Target, a carboxypeptidase-like regulatory domain-containing protein from Seonamhaeicola: MKTIKLLLLLFFVGNSYLHAQKITGKVSSSKKGLHAVKVYLKGTAKESTTDKSGLFTIENVEPGTYTIVASYDGYKNVEKEITVEGHVTIIRLVLKEDES

Starting binder, a nanobody (VHH) of 123 residues: QVQLVETGGGLVQAGGSLRLSCAASGSTDDILAMGWFRQAPGKEREFVATIYWAGSSTYYADSVKGRFTISRDNGKNMVYLQMHSLKPEDTAIYYCAAASDDATGREEDYDYWGQGTQVTVSS

Co-folded model of the target and the binder:
């Protein structure tokens, strides 16, 4: 089965490359970067906070599938499923203000 | 509505160097990442390098690490690929590409593509 073959391949290769992956990206609303947004991988201790341009980096992520979350006061939380595959992980997260 | 134009390709001997340039025009404010892919004769197009548009993070295919450097000109919509220690297997059409959403090194993540520039490395 394709899934079984993929898992076996990732397991075999992953023994040599299980660390030193990173996730980079931007959190924005209305095309503006948002400062001080909490960005984290659900169920892990991996997290970051966006800079003044809305940019973030989460270091030392092992290959795998995660739910990345952006949380910011006054905005709806955004969750996105991502797969870290050992090369490039650049993620855009777009927040929308809470209506009240 | 982003247009990408590559320049700098050509013929070079093995061990030599080339610098590719990519000029981006149009609505570039939404670009999250820019990168380079290449396609050798008879092969699928493959990832070479990408740069996070903020210019702080770069990513490379294993086959080019240590030999190629991707960079961006601040204040200009230019991305460069500096290639050193070129090998005959680097012979390909090199394409500039841009992503306005997530970029994971897969061809389908990139929304905008240049026409490509030929790089030929002779031994």
């Amino acid at each position: 089965m394709k899934t079984i073959k993929l898992l076996l391949l990732l397991f075999f290769v992953g023994n040599s490359y299980l660390h030193a992956q990173k996730i980079t990206g931007k959190v924005s609303s209305s095309k503006k970067g948002l400062h001080a947004v909490k960005v984290y991988l659900k169920g892990t201790a991996k997290e970051s906070t966006t800079d003044k341009s809305g940019l973030f980096t989460i270091e030392n992520v092992e290959p795998g599938t995660y739910t990345i979350v952006a949380s910011y006061d006054g905005y709806k939380n955004v969750e996105k499923e991502i797969t870290v595959e050992g090369h490039v992980t650049i993620i855009r997260l777009v927040l929308k203000e809470d209506e009240s | 509505q982003v247009q990408l134009v590559e320049t700098g390709g050509g013929l070079v001997q093995a061990g030599g160097s080339l610098r590719l340039s990519c000029a981006a025009s149009g609505s570039t404010d939404d670009i999250l990442a820019m990168g380079w892919f290449r396609q050798a004769p008879g092969k699928e197009r493959e990832f070479v390098a990408t740069i996070y548009w903020a210019g702080s993070s770069t990513y490379y295919a294993d086959s080019v690490k240590g030999r190629f450097t991707i960079s961006r000109d601040n204040g200009k919509n230019m991305v460069y690929l500096q290639m050193h220690s070129l090998k005959p297997e680097d012979t390909a059409i090199y394409y500039c590409a841009a992503a306005s959403d997530d970029a994971t090194g897969r061809e389908e993540d990139y929304d905008y593509w240049g026409q490509g520039t030929q790089v030929t490395v002779s031994s």

The site consists mostly of target strands. Val88, Ile90 and Ile91 offer nonpolar surface, Thr24, Gly25 and Leu55 extend the patch, and Lys31, Lys80 and Arg92 supply positive charge. Both chains are numbered sequentially, without an antibody numbering scheme. All structures and outcomes described here are computed predictions, and none has been measured.

The starting binder engages this site with all three of its variable loops. CDR1 reaches target Lys31, Ile90 and Arg92, while CDR2 and framework Phe47 cover the area around target Thr24, Leu55, Val88 and Ile90. CDR3 hydrogen-bonds along the strand carrying Ile90 and Arg92, and its Asp101 and Asp102 form salt bridges with target Lys80. Each design is made from and compared with the current lead, initially the starting binder.

## Design 1: positions 59 and 104

The pair p.Tyr59Phe + p.Thr104His scores below the current lead. Binder Tyr59 hydrogen-bonds to target Thr24 and rests against His87, Val88 and Ile90, whereas binder Thr104 only grazes Val88. The variant cannot be placed reliably on the target, so either the missing hydroxyl or the added imidazole could be responsible.

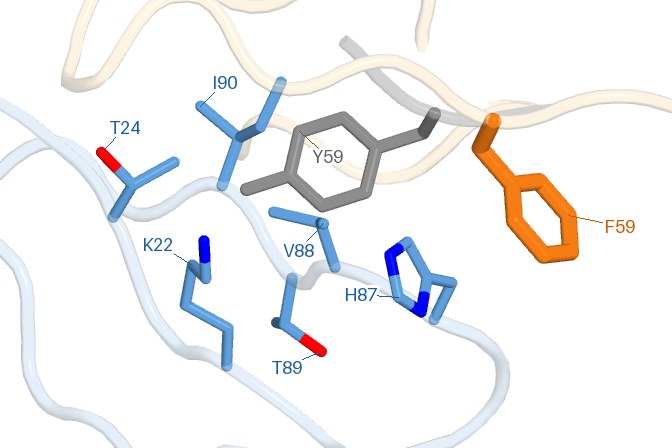
The p.Tyr59Phe replacement, with the old side chain gray, the new one orange, and target residues including Thr24, His87, Val88 and Ile90 blue. Here and below, any dashes link polar atoms that lie close in one sampled model; some don't hold up in repeat predictions, and the text doesn't count them.

## Design 2: position 104

The replacement p.Thr104Gln is predicted to be harmless, with no clear gain. The longer CDR3 side chain trades a faint contact with target Val88 for a hydrogen bond to the backbone of target Thr83. That bond may merely replace one with water, and the lead is unchanged.

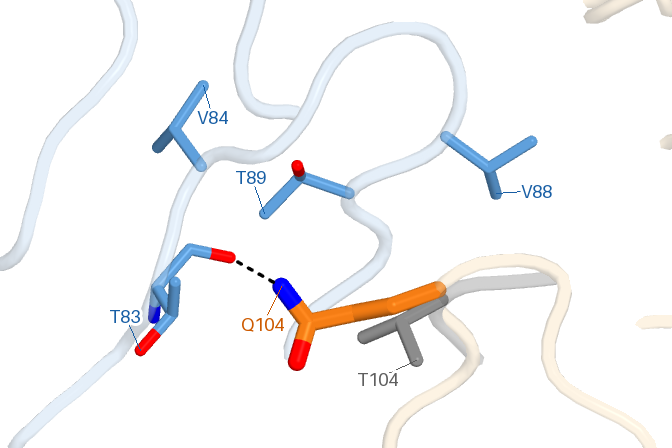
The p.Thr104Gln replacement beside target Thr83, Val84, Val88 and Thr89.

## Design 3: position 30

With p.Asp30Asn, the binder scores about level with the lead, which stays in place. Asp30 in CDR1 forms a salt bridge with target Lys31 and a backbone hydrogen bond to target Arg92, but the neutral amide only brushes Arg92. These polar contacts therefore seem to contribute little overall.

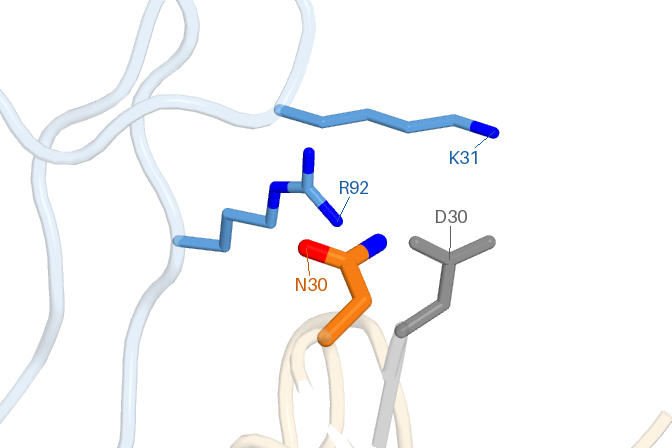
The p.Asp30Asn replacement with target Lys31 and Arg92.

## Design 4: position 54

Removing a methyl group through p.Ala54Gly makes little difference to the prediction and is not carried forward. Packing against target Leu55 dwindles to a light touch, and binder Asp30 stops packing against target Lys31. Neither contact appears essential.

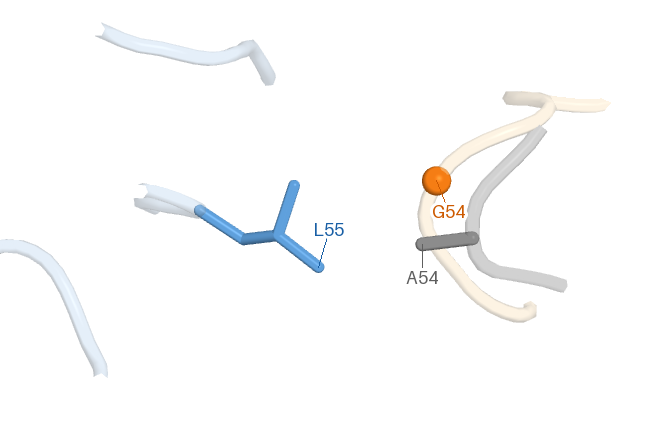
The p.Ala54Gly replacement next to target Leu55.

## Design 5: position 102

The p.Asp102Pro design comes out far behind in the prediction. Binder Asp102 pairs with target Lys80, lies against Ile91 and hydrogen-bonds to the backbone of Arg92. With proline, no dependable arrangement of the complex emerges. Its ring removes the polar side chain and restricts the backbone, which may prevent CDR3 from following the target strand.

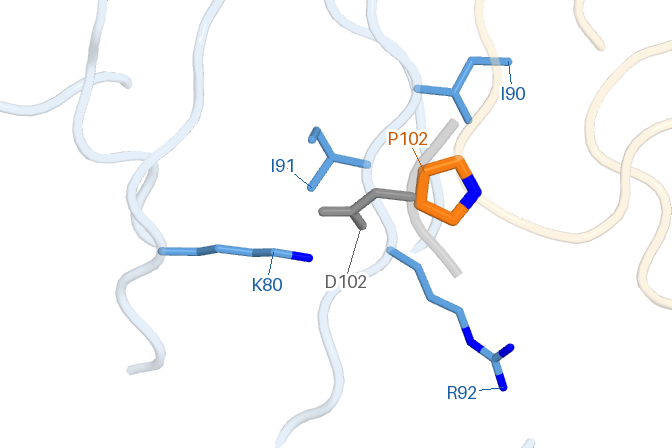
The p.Asp102Pro replacement among target Lys80, Ile90, Ile91 and Arg92.

## Design 6: positions 52 and 105

Together, p.Tyr52Arg + p.Gly105Leu are predicted to be very harmful. Binder Tyr52 covers target Thr24, Gly25, Leu55 and Ile90 and hydrogen-bonds to the backbone of Gly25 and Lys26. Binder Gly105 just reaches target Val88. The variant's position is uncertain, and the loss could reflect charge on a largely nonpolar patch, crowding by leucine, or both.

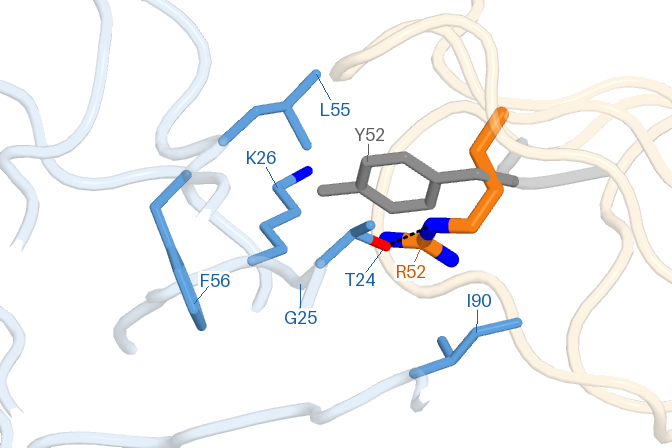
The p.Tyr52Arg replacement with target Thr24, Gly25, Lys26, Leu55 and Ile90.

## Design 7: positions 54 and 59

The combination p.Ala54Trp + p.Tyr59Leu scores far below the lead. A large indole replaces the methyl group facing target Leu55, and the aromatic ring over target His87, Val88 and Ile90 disappears along with its hydrogen bond to Thr24. Either change could spoil the fit, and there is no trustworthy model of the new contacts.

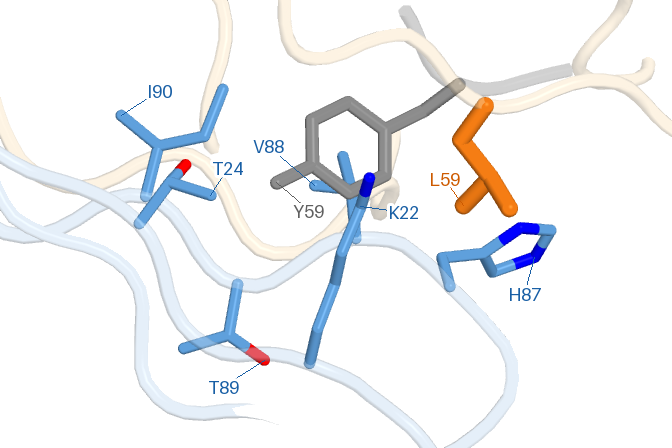
The p.Tyr59Leu replacement near target Thr24, His87, Val88 and Ile90.

## Design 8: position 50

On its own, p.Thr50His is predicted to be strongly harmful. The compact Thr50 of CDR2 sits against target Val88, whereas the histidine variant has no well-defined placement. A plausible reading is that this spot cannot accommodate a larger, polar ring.

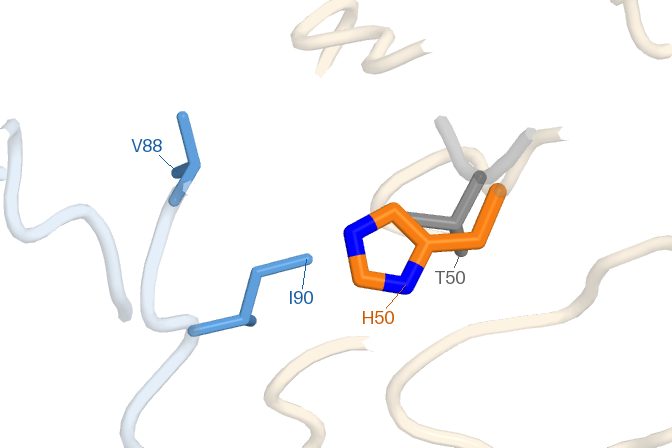
The p.Thr50His replacement facing target Val88 and Ile90.

## Design 9: position 100

The p.Ser100Gly design roughly ties with the lead and is set aside. This binder position hydrogen-bonds to target Arg92 through its backbone, which glycine preserves. Elsewhere, binder Phe47 gains contact with target His87 and binder Arg106 pairs with target Glu85, while binder Asp30 loses its packing on target Lys31. The serine side chain looks dispensable.

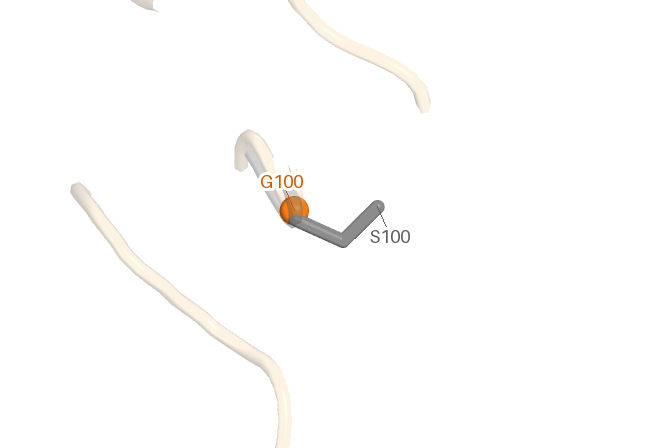
The p.Ser100Gly replacement, with no target residue near enough to be drawn.

## Design 10: position 59

Introducing p.Tyr59Thr puts the binder behind in the prediction. Threonine retains a hydroxyl but is probably too short to reach target Thr24 or to span His87, Val88 and Ile90 as tyrosine does. The modelled complex is too uncertain to confirm this.

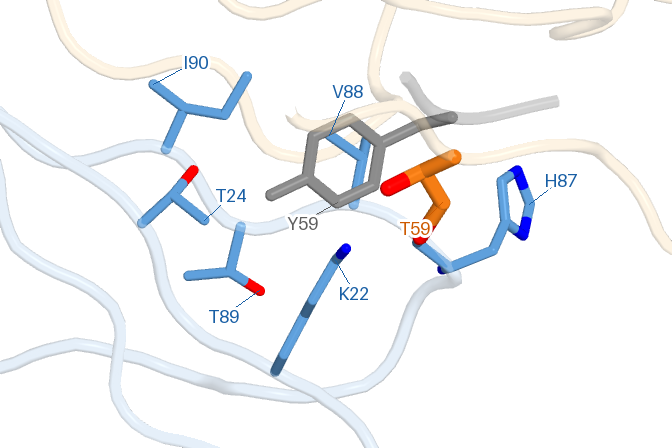
The p.Tyr59Thr replacement with target Thr24, His87, Val88 and Ile90.

## Design 11: positions 33 and 50

The double replacement p.Ala33Asp + p.Thr50Asn scores far below the lead. Binder Ala33 lightly touches target Ile90, and binder Thr50 meets target Val88. The variant finds no convincing placement. Setting a carboxylate and an amide against these hydrocarbon side chains would probably strip them of water without compensation, although their separate effects are unknown.

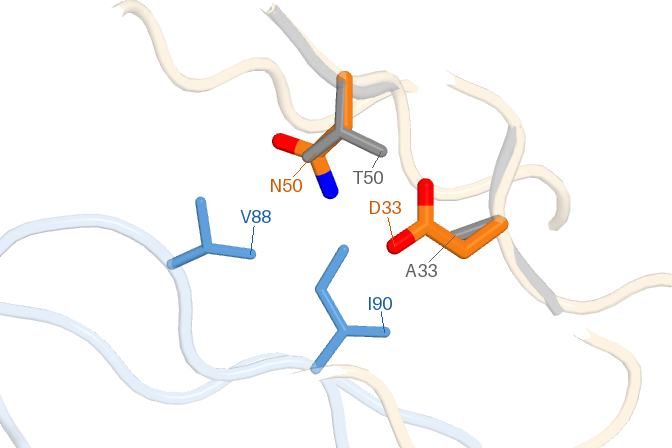
The p.Ala33Asp + p.Thr50Asn variant laid onto the earlier design's pose, with target Val88 and Ile90.

## Design 12: position 31

Shortening a CDR1 side chain with p.Ile31Val is predicted to be harmless, but it does not displace the lead. Isoleucine makes only marginal contact with target Arg92, and valine has no persistent target contact, so there seems to be little to lose.

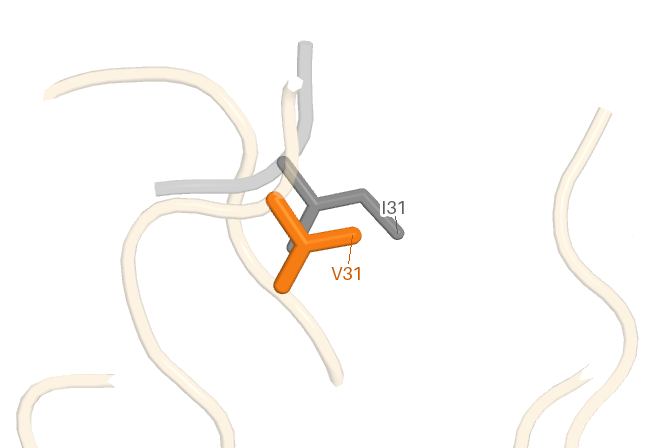
The p.Ile31Val replacement, with no target residue within drawing range.

## Design 13: position 59

The binder carrying p.Tyr59Lys comes out far behind in the prediction. A flexible, charged chain replaces the ring that covers target Val88 and Ile90, and the binding arrangement becomes unclear. Lost packing is a likely cause, perhaps compounded by repulsion from nearby target Lys22.

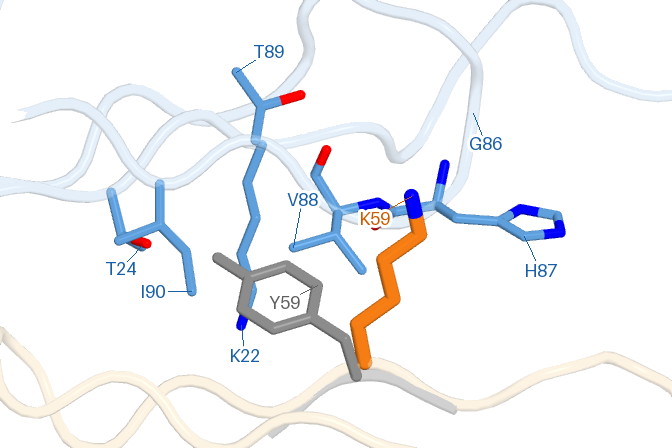
The p.Tyr59Lys variant laid onto the earlier design's pose, near target Lys22, Thr24, Val88 and Ile90.

## Design 14: positions 57 and 105

Combining p.Ser57Pro + p.Gly105Arg is predicted to be very harmful. Both original binder residues make light contacts, Ser57 with target Lys22 and Thr24, and Gly105 with target Val88. Proline could distort CDR2 and arginine could crowd the interface, but no reliable complex is available to distinguish these possibilities.

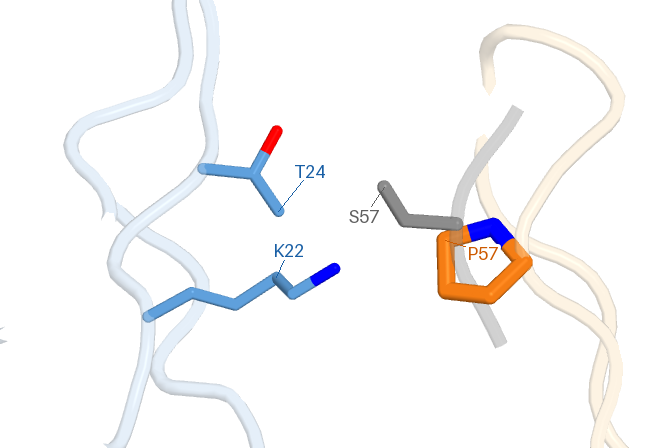
The p.Ser57Pro replacement beside target Lys22 and Thr24.

## Design 15: position 105

The p.Gly105Ala design scores above the starting binder and becomes the current lead. Alanine, like glycine, only skims target Val88, so the contacts do not explain the gain. One possibility is that its more restricted backbone steadies CDR3.

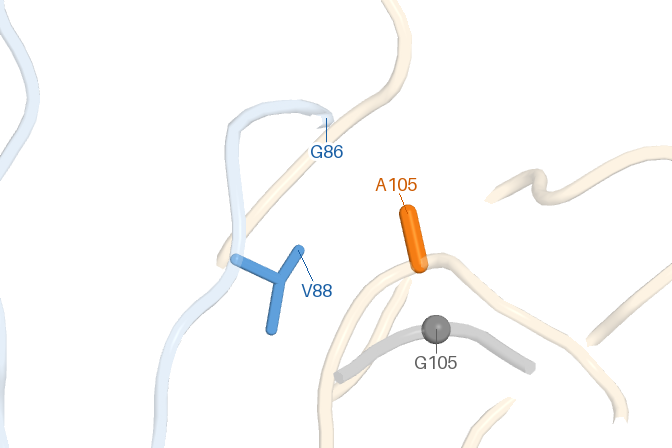
The p.Gly105Ala replacement near target Gly86 and Val88.

## Design 16: position 105

Made in the new lead, p.Ala105Arg is predicted to be strongly harmful, so alanine stays. The light contact with target Val88 gives way to a complex that cannot be modelled with confidence. This position seems to have room only for a small residue, consistent with the poor results of the pairs containing leucine or arginine here.

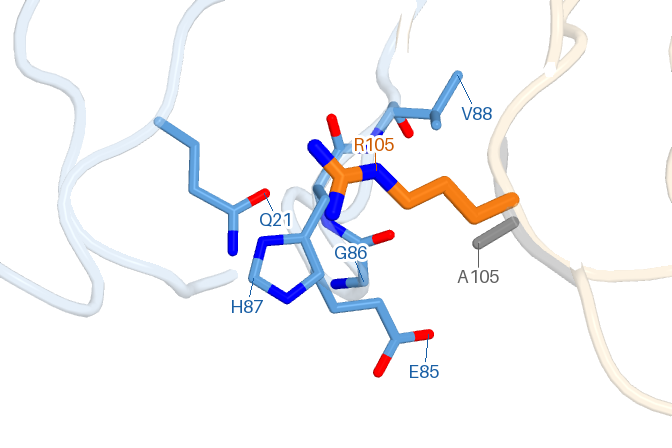
The p.Ala105Arg variant laid onto the earlier design's pose, with target Gln21, Glu85, Gly86, His87 and Val88.

## Design 17: positions 59 and 102

The pair p.Tyr59Phe + p.Asp102Arg comes out ahead in the prediction, and both replacements join Ala105 in the lead. Binder Phe59 gives up the hydrogen bond to target Thr24, keeps the previous lead's packing on Lys22, Val88 and Ile90, and adds His87. Binder Arg102 still lies against target Ile91 but hydrogen-bonds to the backbone of Glu81 instead of Arg92. Its positive charge sits near target Lys80, where aspartate made a salt bridge.

Elsewhere, binder Leu32 gains contact with target Ile91, binder Phe47 with target His87, and binder Tyr52 with the backbone of target Lys26, while binder Asp62 loses a hydrogen bond to His87. The new contacts may outweigh the repulsion. Neither replacement can take the credit alone, particularly as Phe59 also appears in the lower-scoring Design 1.

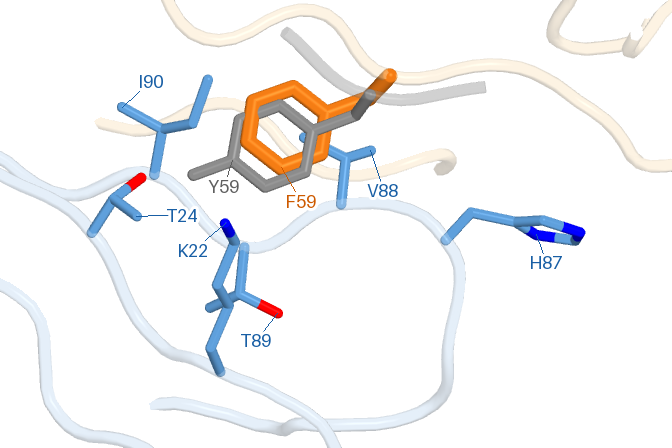
The p.Tyr59Phe replacement among target Lys22, Thr24, His87, Val88 and Ile90.

## Design 18: position 101

With p.Asp101Gln, the design scores far below the current lead. Glutamine keeps the backbone hydrogen bond with target Arg92 but loses the salt bridge to target Lys80. Binder Arg102 also loses its bond to target Glu81 and its proximity to Lys80, while binder Ala105 gains contact with target His87. Asp101 probably both anchors CDR3 and offsets the neighbouring positive charges, and it is retained.

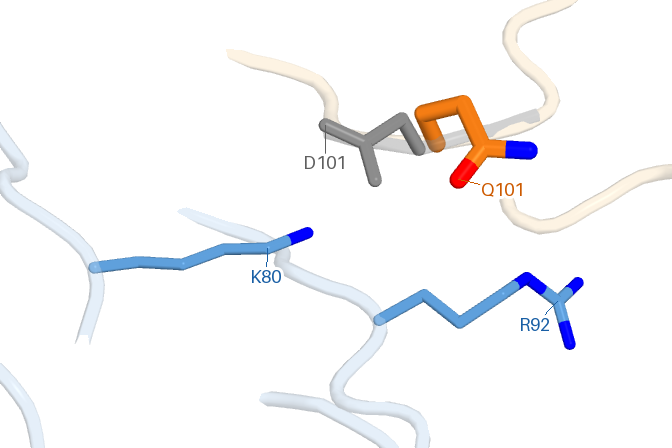
The p.Asp101Gln replacement with target Lys80 and Arg92.

## Design 19: position 52

The replacement p.Tyr52Met is predicted to be helpful and enters the lead. Methionine preserves the packing on target Thr24, Gly25 and Ile90 without tyrosine's hydrogen bonds to the backbone of Gly25 and Lys26. Binder Phe59 now also meets target Thr24, while binder Phe47 leaves target His87. A flexible, nonpolar chain may fit this surface well enough to outweigh the lost bonds.

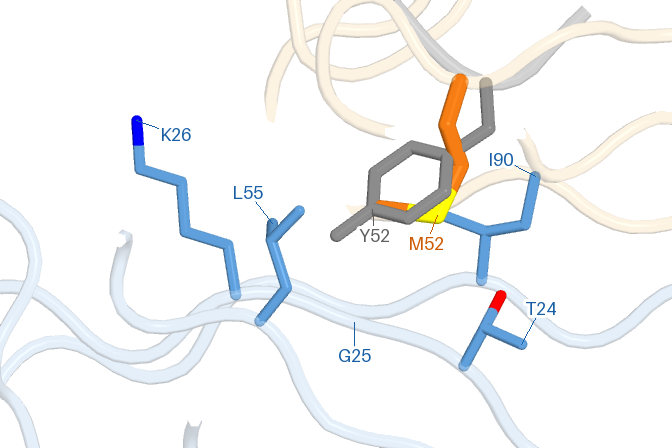
The p.Tyr52Met replacement with target Thr24, Gly25, Lys26, Leu55 and Ile90.

## The resulting binder

The best design overall carries p.Tyr52Met + p.Tyr59Phe + p.Asp102Arg + p.Gly105Ala. It scores far above the starting binder, and its interface is predicted with confidence.

Final sequence: QVQLVETGGGLVQAGGSLRLSCAASGSTDDILAMGWFRQAPGKEREFVATIMWAGSSTFYADSVKGRFTISRDNGKNMVYLQMHSLKPEDTAIYYCAAASDRATAREEDYDYWGQGTQVTVSS

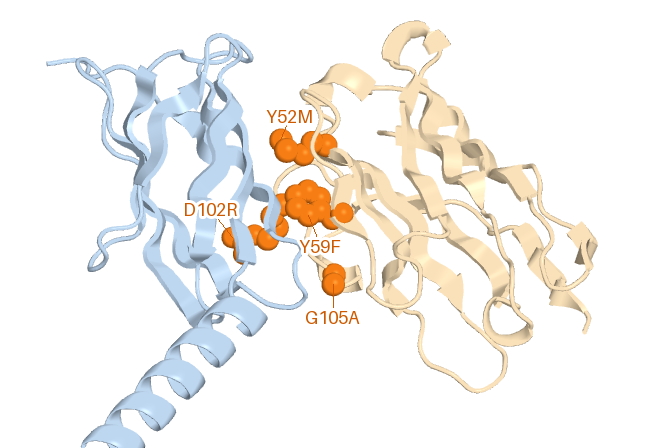
The whole final complex, with the target pale blue, the binder pale orange, and side chains that differ from the start as orange spheres.

## What this target wants

The predictions favor a binder that covers target Val88, Ile90 and Ile91 and pairs with the backbone of their strand. Binder Leu32, Ala33, Phe47, Met52 and Phe59 supply much of the cover, and the backbones of Asp101 and Ala103 supply the pairing. Position 52 suits an uncharged packing residue, with methionine ahead of tyrosine, and position 59 does best with an aromatic ring. Compact residues are preferred near target Val88, namely threonine at binder position 50 and alanine at 105.

An acid facing target Lys80 is favored at binder position 101, at least when 102 is arginine. Position 102 accommodates aspartate or arginine, each of which touches target Ile91 and hydrogen-bonds to the target backbone. Binder positions 30, 31, 54, 100 and 104 tolerate the modest single replacements tried.

The predictions argue against proline at 102, histidine at 50, arginine at 105, and threonine or lysine at 59. Charge at 33 or 52, tryptophan at 54 and proline at 57 also deserve caution, although that evidence comes only from paired replacements.